Target, a putative PX domain-containing protein from Hamiltosporidium: MTNSDIFEISIQKHIYLPEKNCTVYEIVCITNSDHFEKCHSRVLRRYSEFRALHYKMKKDIPALPQFPSKCLNRLNYNVVQERHYMLNAYIKYLGELFFEKKNFNEKWAKCFVEFITNSEYKIK

Starting design, a 93-residue minibinder: KIKLKDIFGKNGIKLIRQAYRIAARHDSVSSKFFDRLFDYLDAAMAGDEEKTKEKGKKLAEVIKEIVEEYPDEIAEADLTEEEIESVLERLAS

Predicted starting complex, target first:
């Protein structure tokens, strides 16, 4: 990706959802890349969705960042904070790889784009 | 397809990218910046000129706060004070 292109992605915040008894992480993205339908996206993802993404990424990407482990005390403040930090680094790495590889039609790349842009990503 | 360059211009892209990065690192400005950025982009993408002007003023306010609170980090955008002010005026118009 050249200096004239922009792609910025971050987990901006995490939110407790009482009705689902889980924490969701808000992924915010802005980009002028033609590989994205819109110039911005804002989506909510829970840990289990990130974990499903991770297993799909592992099939095609040999070296991935550290992924936060599954645990019983998932609502604990320190667990949520560490997951926020680690998942943020994880999606930033995928973004860098997405533009570095330039093979945008691979399964992992399409899955990544859907994960960060599709507000109706399949959770059920 | 509407692109960020069409909305912000060349210098606006530099400022928005740096403001994004600063807001992602600093909780004190993060929620305000992202809410206003996405409100502005939603309005601009919808072609709603009146809302775009309204949301642009709000976005310019928080970017000005970021510029004032984090001057060393804003310097990484490689923009002069005059160029920054021009971007803010464009957002508010």
């Amino acid at each position: 990706m050249t200096n004239s292109d922009i792609f910025e992605i971050s987990i901006q915040k995490h939110i407790y959802l009482p009705e689902k008894n889980c924490t969701v992480y808000e992924i915010v993205c802005i980009t002028n890349s033609d590989h994205f339908e819109k110039c911005h996206s804002r989506v909510l993802r829970r840990y289990s969705e990130f974990r499903a993404l991770h297993y799909k990424m592992k099939k095609d990407i040999p070296a991935l960042p550290q992924f936060p482990s599954k645990c019983l005390n998932r609502l604990n403040y320190n667990v949520v904070q560490e997951r926020h930090y680690m998942l943020n680094a994880y999606i930033k790495y995928l973004g860098e790889l997405f533009f570095e590889k330039k093979n945008f039609n691979e399964k992992w790349a399409k899955c990544f784009v859907e994960f960060i842009t599709n507000s109706e990503y399949k959770i059920k | 397809k509407i692109k960020l360059k069409d909305i912000f211009g060349k210098n606006g892209i530099k400022l928005i990218r740096q403001a994004y990065r600063i807001a992602a690192r600093h909780d004190s400005v993060s929620s305000k910046f992202f809410d206003r950025l996405f409100d502005y982009l939603d309005a601009a993408m919808a072609g709603d000129e009146e809302k775009t002007k309204e949301k642009g003023k709000k976005l310019a306010e928080v970017i000005k706060e970021i510029v004032e609170e984090y001057p060393d980090e804003i310097a990484e955008a490689d923009l002069t004070e005059e160029e920054i002010e021009s971007v803010l005026e464009r957002l508010a118009s």

The site spans target strand segments Glu8–Gln12, Val28–Thr31 and His40–Arg42, plus nearby loops. The binder meets it with its N-terminal loop and first three helices. All structures here are predicted, and every binding outcome is computed from them, not measured. Residues belong to the binder unless marked as the target's.

## Variant 1

What does p.Ser30Thr/p.Phe34Met/p.Phe38Leu/p.Asp42Leu do to helix 3?

Result: It is predicted to bind far worse, with no reliable placement. Phe34 had covered target Gln12 and Val28, and Phe38 the patch from target Val28 to Arg42. Losing both rings, plus Asp42's hydrogen bond to target His40, may remove too much support.

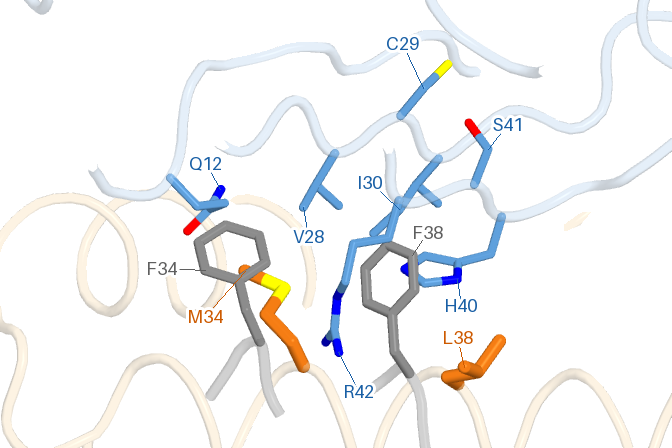
Binder p.Phe38Leu/p.Phe34Met near target Val28, Ile30 and Arg42, with old side chains gray, new ones orange and target residues blue. Each close-up shows one of several predicted models, with close polar atoms joined by dashes; the text goes by what most predictions agree on, which may be fewer bonds.

## Variant 2

How does p.Ile2Val/p.Leu4Glu/p.Ser31Leu/p.Phe38Leu compare with the start?

Result: Binding is predicted to weaken sharply, and the pose is uncertain. Leu4 had nestled against target Ile6, Ile30 and Cys39, probably a poor setting for a charge. Leu31 also lacks the hydroxyl that bonded to target Gln12.

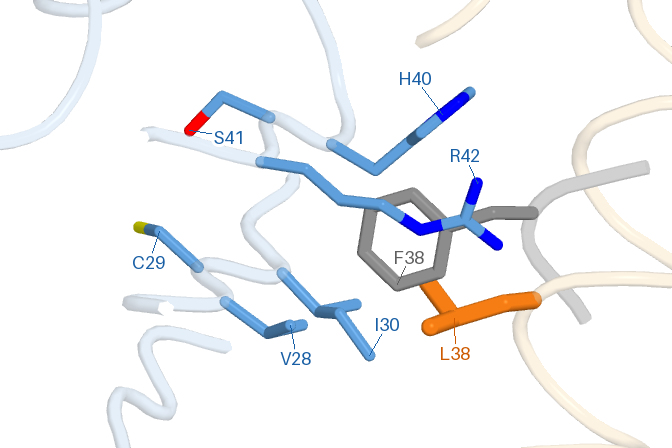
Binder p.Phe38Leu beside target Val28, His40 and Arg42.

## Variant 3

What happens with p.Ser30Gly/p.Ser31Asn/p.Phe38Met?

Result: The model makes binding less likely. Both serine hydrogen bonds to target Gln12 disappear, and Met38 covers less than the ring did, missing target Ile30 and Ser41. Asp35 switches its salt bridge from target Arg42 to target Lys13, approaching the like-charged target Glu26.

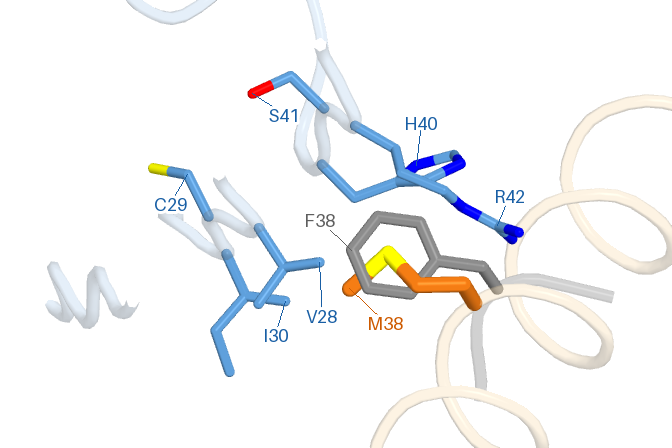
Binder p.Phe38Met with target Val28, Ile30 and Arg42.

## Variant 4

How does p.Leu4Lys/p.Ser31Gln/p.Phe38Leu/p.Asp42Leu fare?

Result: It is far less likely to bind, by the model, which finds no dependable pose. Leu4's largely nonpolar surroundings may suit lysine no better than glutamate, though helix 3 changes too. The start remains the working design.

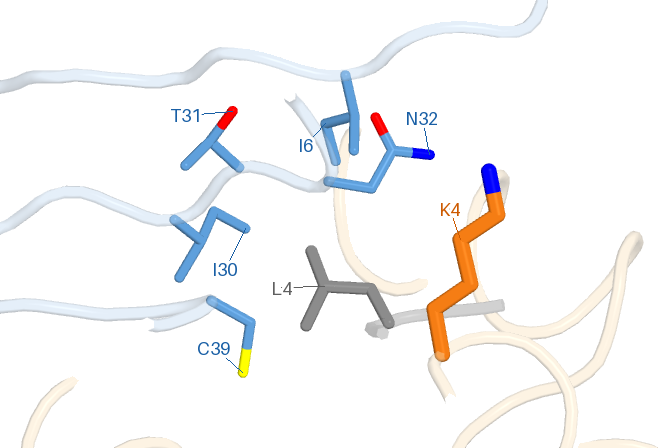
Binder p.Leu4Lys, overlaid on the earlier design's pose, near target Ile6, Ile30 and Cys39.

## Variant 5

What follows from p.Lys3Arg/p.Lys5Thr/p.Lys10Glu?

Result: It is predicted to bind better, and all three mutations enter the working design. Arg3 keeps the salt bridge to target Asp34 and adds a hydrogen bond to target Asn32's backbone. Thr5 bonds to that same asparagine, which Lys5 only brushed, while Glu10 grazes target Ser4. A firmer hold on this loop plausibly helps.

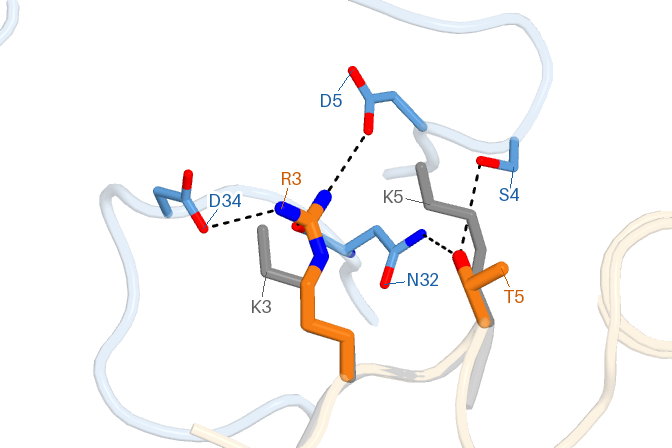
Binder p.Lys3Arg/p.Lys5Thr by target Asn32 and Asp34.

## Variant 6

What does p.Lys1Gly/p.Thr5Val/p.Arg17Lys do to the working design?

Result: Predicted binding weakens. Gly1 gives up Lys1's bonds to target Ser33, Asp34 and Phe36. Val5, lacking a hydroxyl, bonds to target Asn32 only through backbone, while Lys17 still rests on target Ile6 and Glu8. No single cause is established.

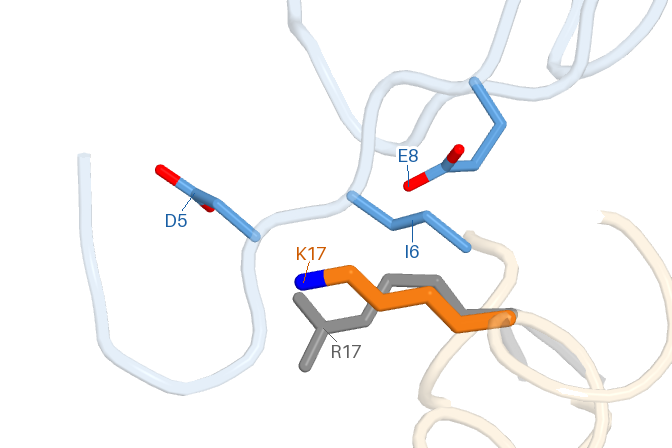
Binder p.Arg17Lys next to target Ile6 and Glu8.

## Variant 7

And p.Thr5Lys/p.Arg17Lys/p.Tyr20Phe?

Result: Predicted binding is about the same, so the working design stays. Phe20 loses tyrosine's hydrogen bonds to the target backbone but still lies across target Glu8–Ser10, Val28 and Ile30, suggesting the ring matters more than the hydroxyl. Lys5 drops the bond to target Asn32, and Lys17 keeps arginine's packing.

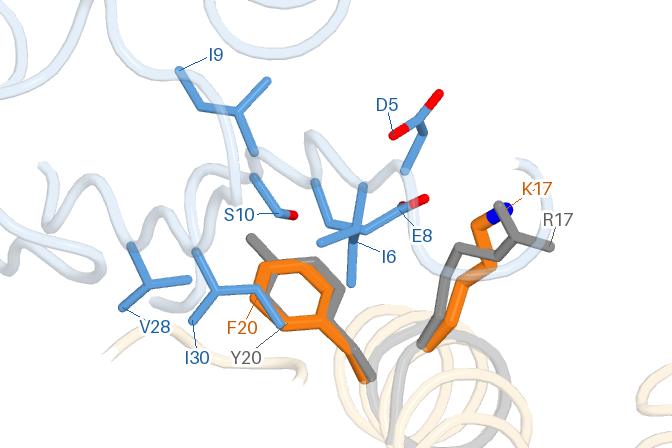
Binder p.Tyr20Phe/p.Arg17Lys against target Ile6, Glu8, Val28 and Ile30.

## Variant 8

What is the effect of p.Glu10Leu/p.Ile13Ser/p.Tyr20Lys/p.Asp35Glu?

Result: The design is predicted to bind much worse. Lys20 hydrogen-bonds to target Glu8 and Ser10 but no longer packs on target Ile9 or Ser10, so a flexible chain seems a poor substitute for the ring. Ser13 nearly loses target Ile6, and Glu35, though still acidic, misses target Arg42.

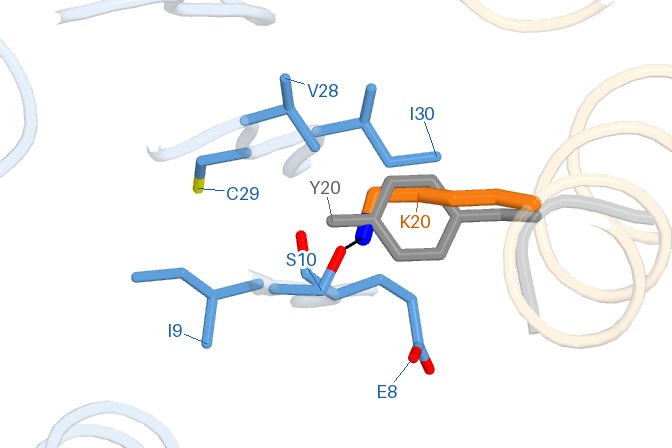
Binder p.Tyr20Lys among target Glu8, Ser10, Val28 and Ile30.

## Variant 9

Where does p.Glu10Ala/p.Arg21Lys/p.Asp35Ala lead?

Result: Binding becomes less likely, by the model. Lys21 preserves the salt bridge to target Glu8, but Ala35 cannot pair with target Arg42, a plausible cost. Ala10 has no lasting contact, and Leu4 slips off target Ile6.

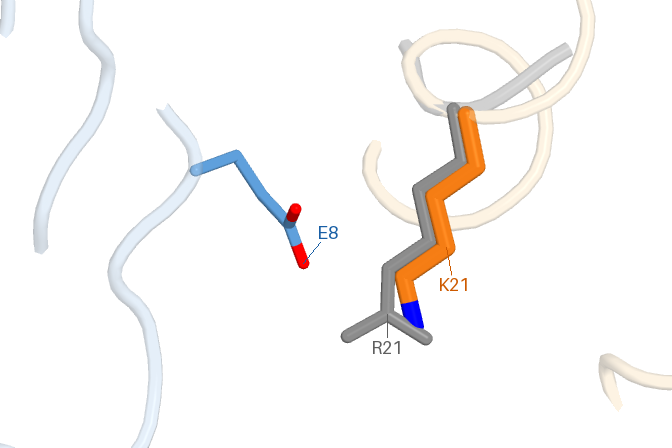
Binder p.Arg21Lys facing target Glu8.

## Variant 10

What about p.Arg3Lys/p.Thr5Lys/p.Tyr20Phe?

Result: Predicted binding is essentially unchanged, and the mutations are not kept. Lys3 matches arginine's bonds to target Asn32 and Asp34. Phe20 again retains the ring's packing, and Thr5's hydrogen bond again appears dispensable.

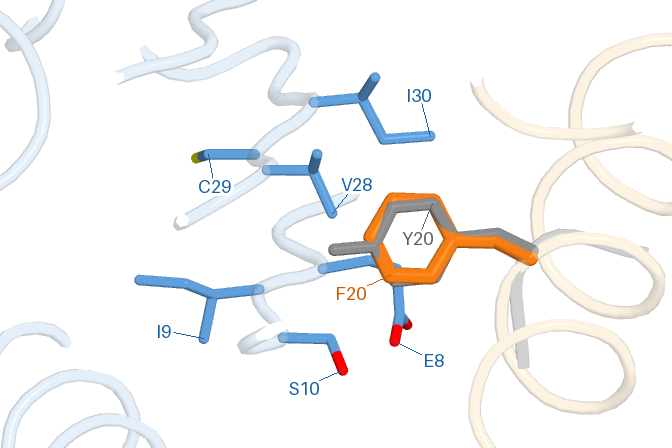
Binder p.Tyr20Phe over target Glu8–Ser10, Val28 and Ile30.

## Variant 11

How does the model judge p.Leu4Tyr/p.Phe34Ala/p.Leu41Gln?

Result: It predicts far weaker binding and cannot settle on a pose. Tyrosine may be too bulky for Leu4's niche, alanine is probably too short to cover target Val28, and Leu41's nonpolar contact with target His40 passes to a polar side chain.

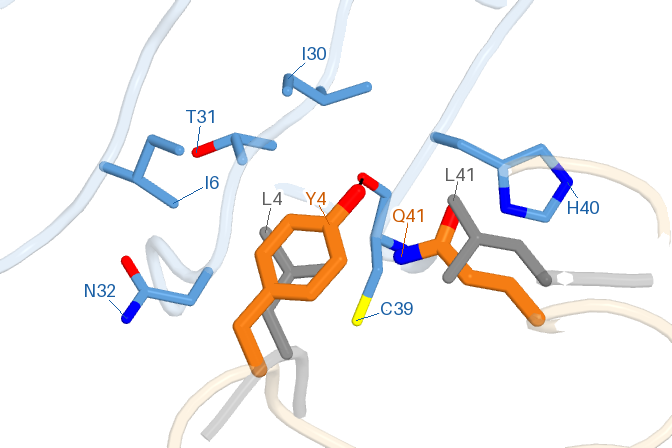
Binder p.Leu4Tyr/p.Leu41Gln near target Ile30, Cys39 and His40.

## Variant 12

What comes of p.Arg3Ala/p.Leu4Asn/p.Arg21Met/p.Phe38Val?

Result: This variant is much less likely to bind, by the model, and its placement is unresolved. The charges that paired with target Asp34 and Glu8 are gone, position 4 turns polar and position 38 shrinks. Any of these could contribute.

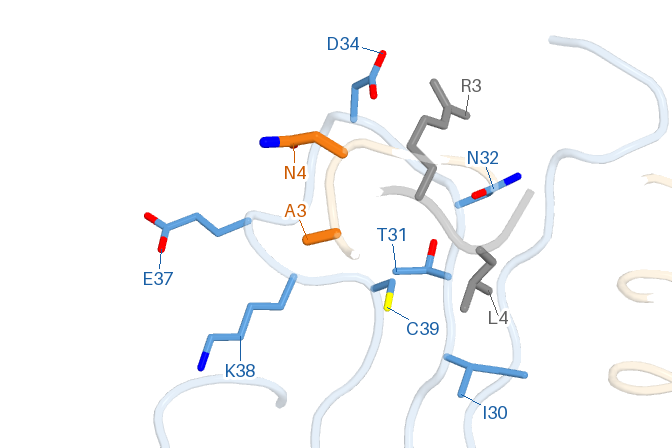
Binder p.Leu4Asn/p.Arg3Ala, overlaid on the earlier design's pose, by target Ile30, Asn32 and Asp34.

## Variant 13

How does p.Arg3Ser/p.Ile16Glu/p.Ser31Lys affect binding?

Result: It is predicted to weaken binding greatly. Ser3 loses the bonds to target Asn32 and Asp34, and Glu16 puts a charge near nonpolar target Ile30. Lys31 trades the hydrogen bond to target Gln12 for likely repulsion from target Lys13.

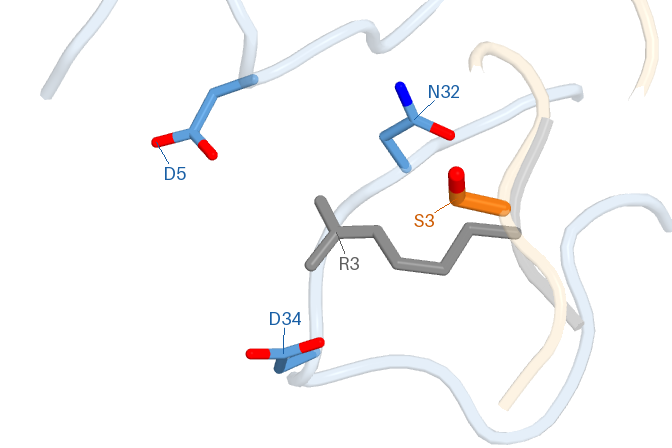
Binder p.Arg3Ser near target Asn32 and Asp34.

## Variant 14

What does p.Lys1Asp/p.Leu4Tyr/p.Arg17Lys/p.Leu41Gln bring?

Result: Predicted binding is far worse. Asp1 loses lysine's loop bonds and only grazes the like-charged target Glu37. Tyr4 misses target Ile30 and Thr31, although Gln41 still touches target His40 and Lys17 bonds to target Asp5's backbone. Tyr20 leaves target Val28 and Ser31 releases target Gln12, suggesting a wider shift.

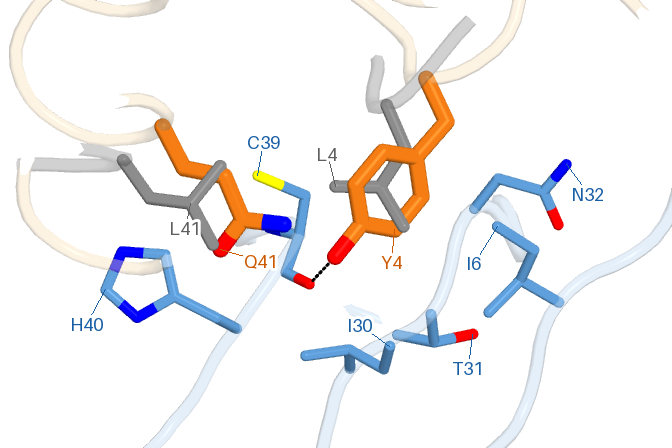
Binder p.Leu4Tyr/p.Leu41Gln beside target Ile6, Cys39 and His40.

## Variant 15

How does p.Lys1Pro/p.Arg17Ala/p.Tyr20Phe/p.Asp78Asn turn out?

Result: It is predicted to strengthen binding and becomes the working design. Pro1 surrenders the backbone bonds to target Ser33 and Phe36, but Arg3 takes them over, and Thr5 adds a backbone bond to target Asn32. Ala17 and Phe20 keep their predecessors' packing, and Asn78 has no steady contact. The loop rearrangement may help, but no mutation can be credited alone.

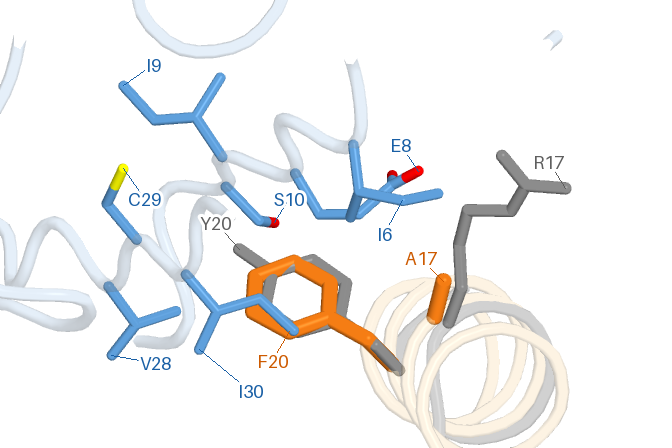
Binder p.Tyr20Phe/p.Arg17Ala against target Ile6, Glu8, Val28 and Ile30.

## Variant 16

What happens with p.Leu37Tyr/p.Phe38Ile/p.Leu41Glu?

Result: It is predicted to bind far worse. Tyr37 gains packing on target Ile30 and Glu41 still meets target His40, but Ile38 holds only target Arg42, losing target Val28, His40 and Ser41. Leu4 also leaves target Ile30. The branched side chain apparently cannot span the patch as phenylalanine does.

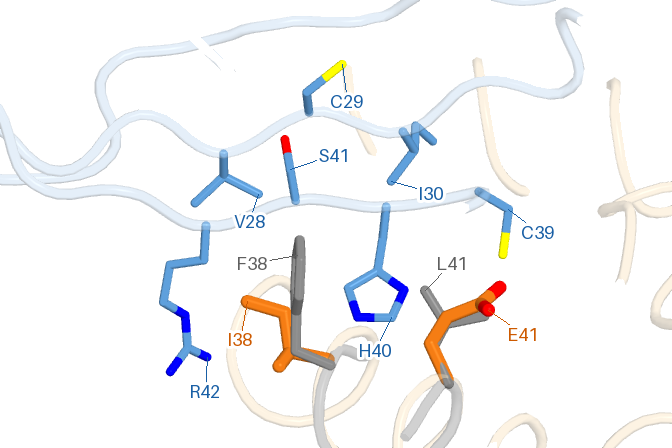
Binder p.Phe38Ile/p.Leu41Glu with target Val28, His40 and Arg42.

## What the predictions favor

The best design is variant 15, which also carries variant 5's mutations. It has a confidently modelled interface and is predicted to bind better than the start.

Final sequence: PIRLTDIFGENGIKLIAQAFRIAARHDSVSSKFFDRLFDYLDAAMAGDEEKTKEKGKKLAEVIKEIVEEYPDEIAEANLTEEEIESVLERLAS

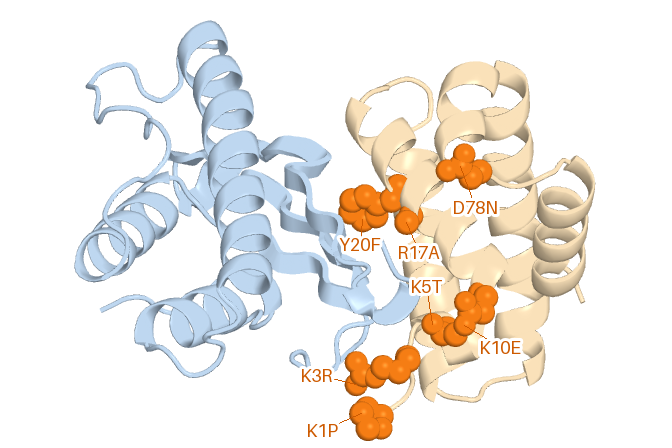
The final complex, target pale blue and binder pale orange, with side chains that differ from the start as orange spheres.

The predictions favor a nonpolar core around target Val28 and Ile30: leucine at binder position 4, phenylalanine or tyrosine at 20, and phenylalanine at 34 and 38. Ile13 against target Ile6 and Leu41 against target His40 flank it. Because mutations always came in groups, each preference is an inference.

Around that core, the model favors arginine or lysine at 3 for the target's Asn32–Phe36 loop, a positive charge at 21 for target Glu8, and serines at 30 and 31 for target Gln12. It also favors aspartates at 35 and 42 for target Arg42 and His40. Positions 1, 5 and 17 allow more variety, with Pro1, Thr5 and Ala17 in the best design.

The changes to avoid, by these predictions, are polar, charged or bulky replacements for Leu4, loss of a ring at 20, 34 or 38, removal or lengthening of Asp35, and a positive charge at 31 beside target Lys13.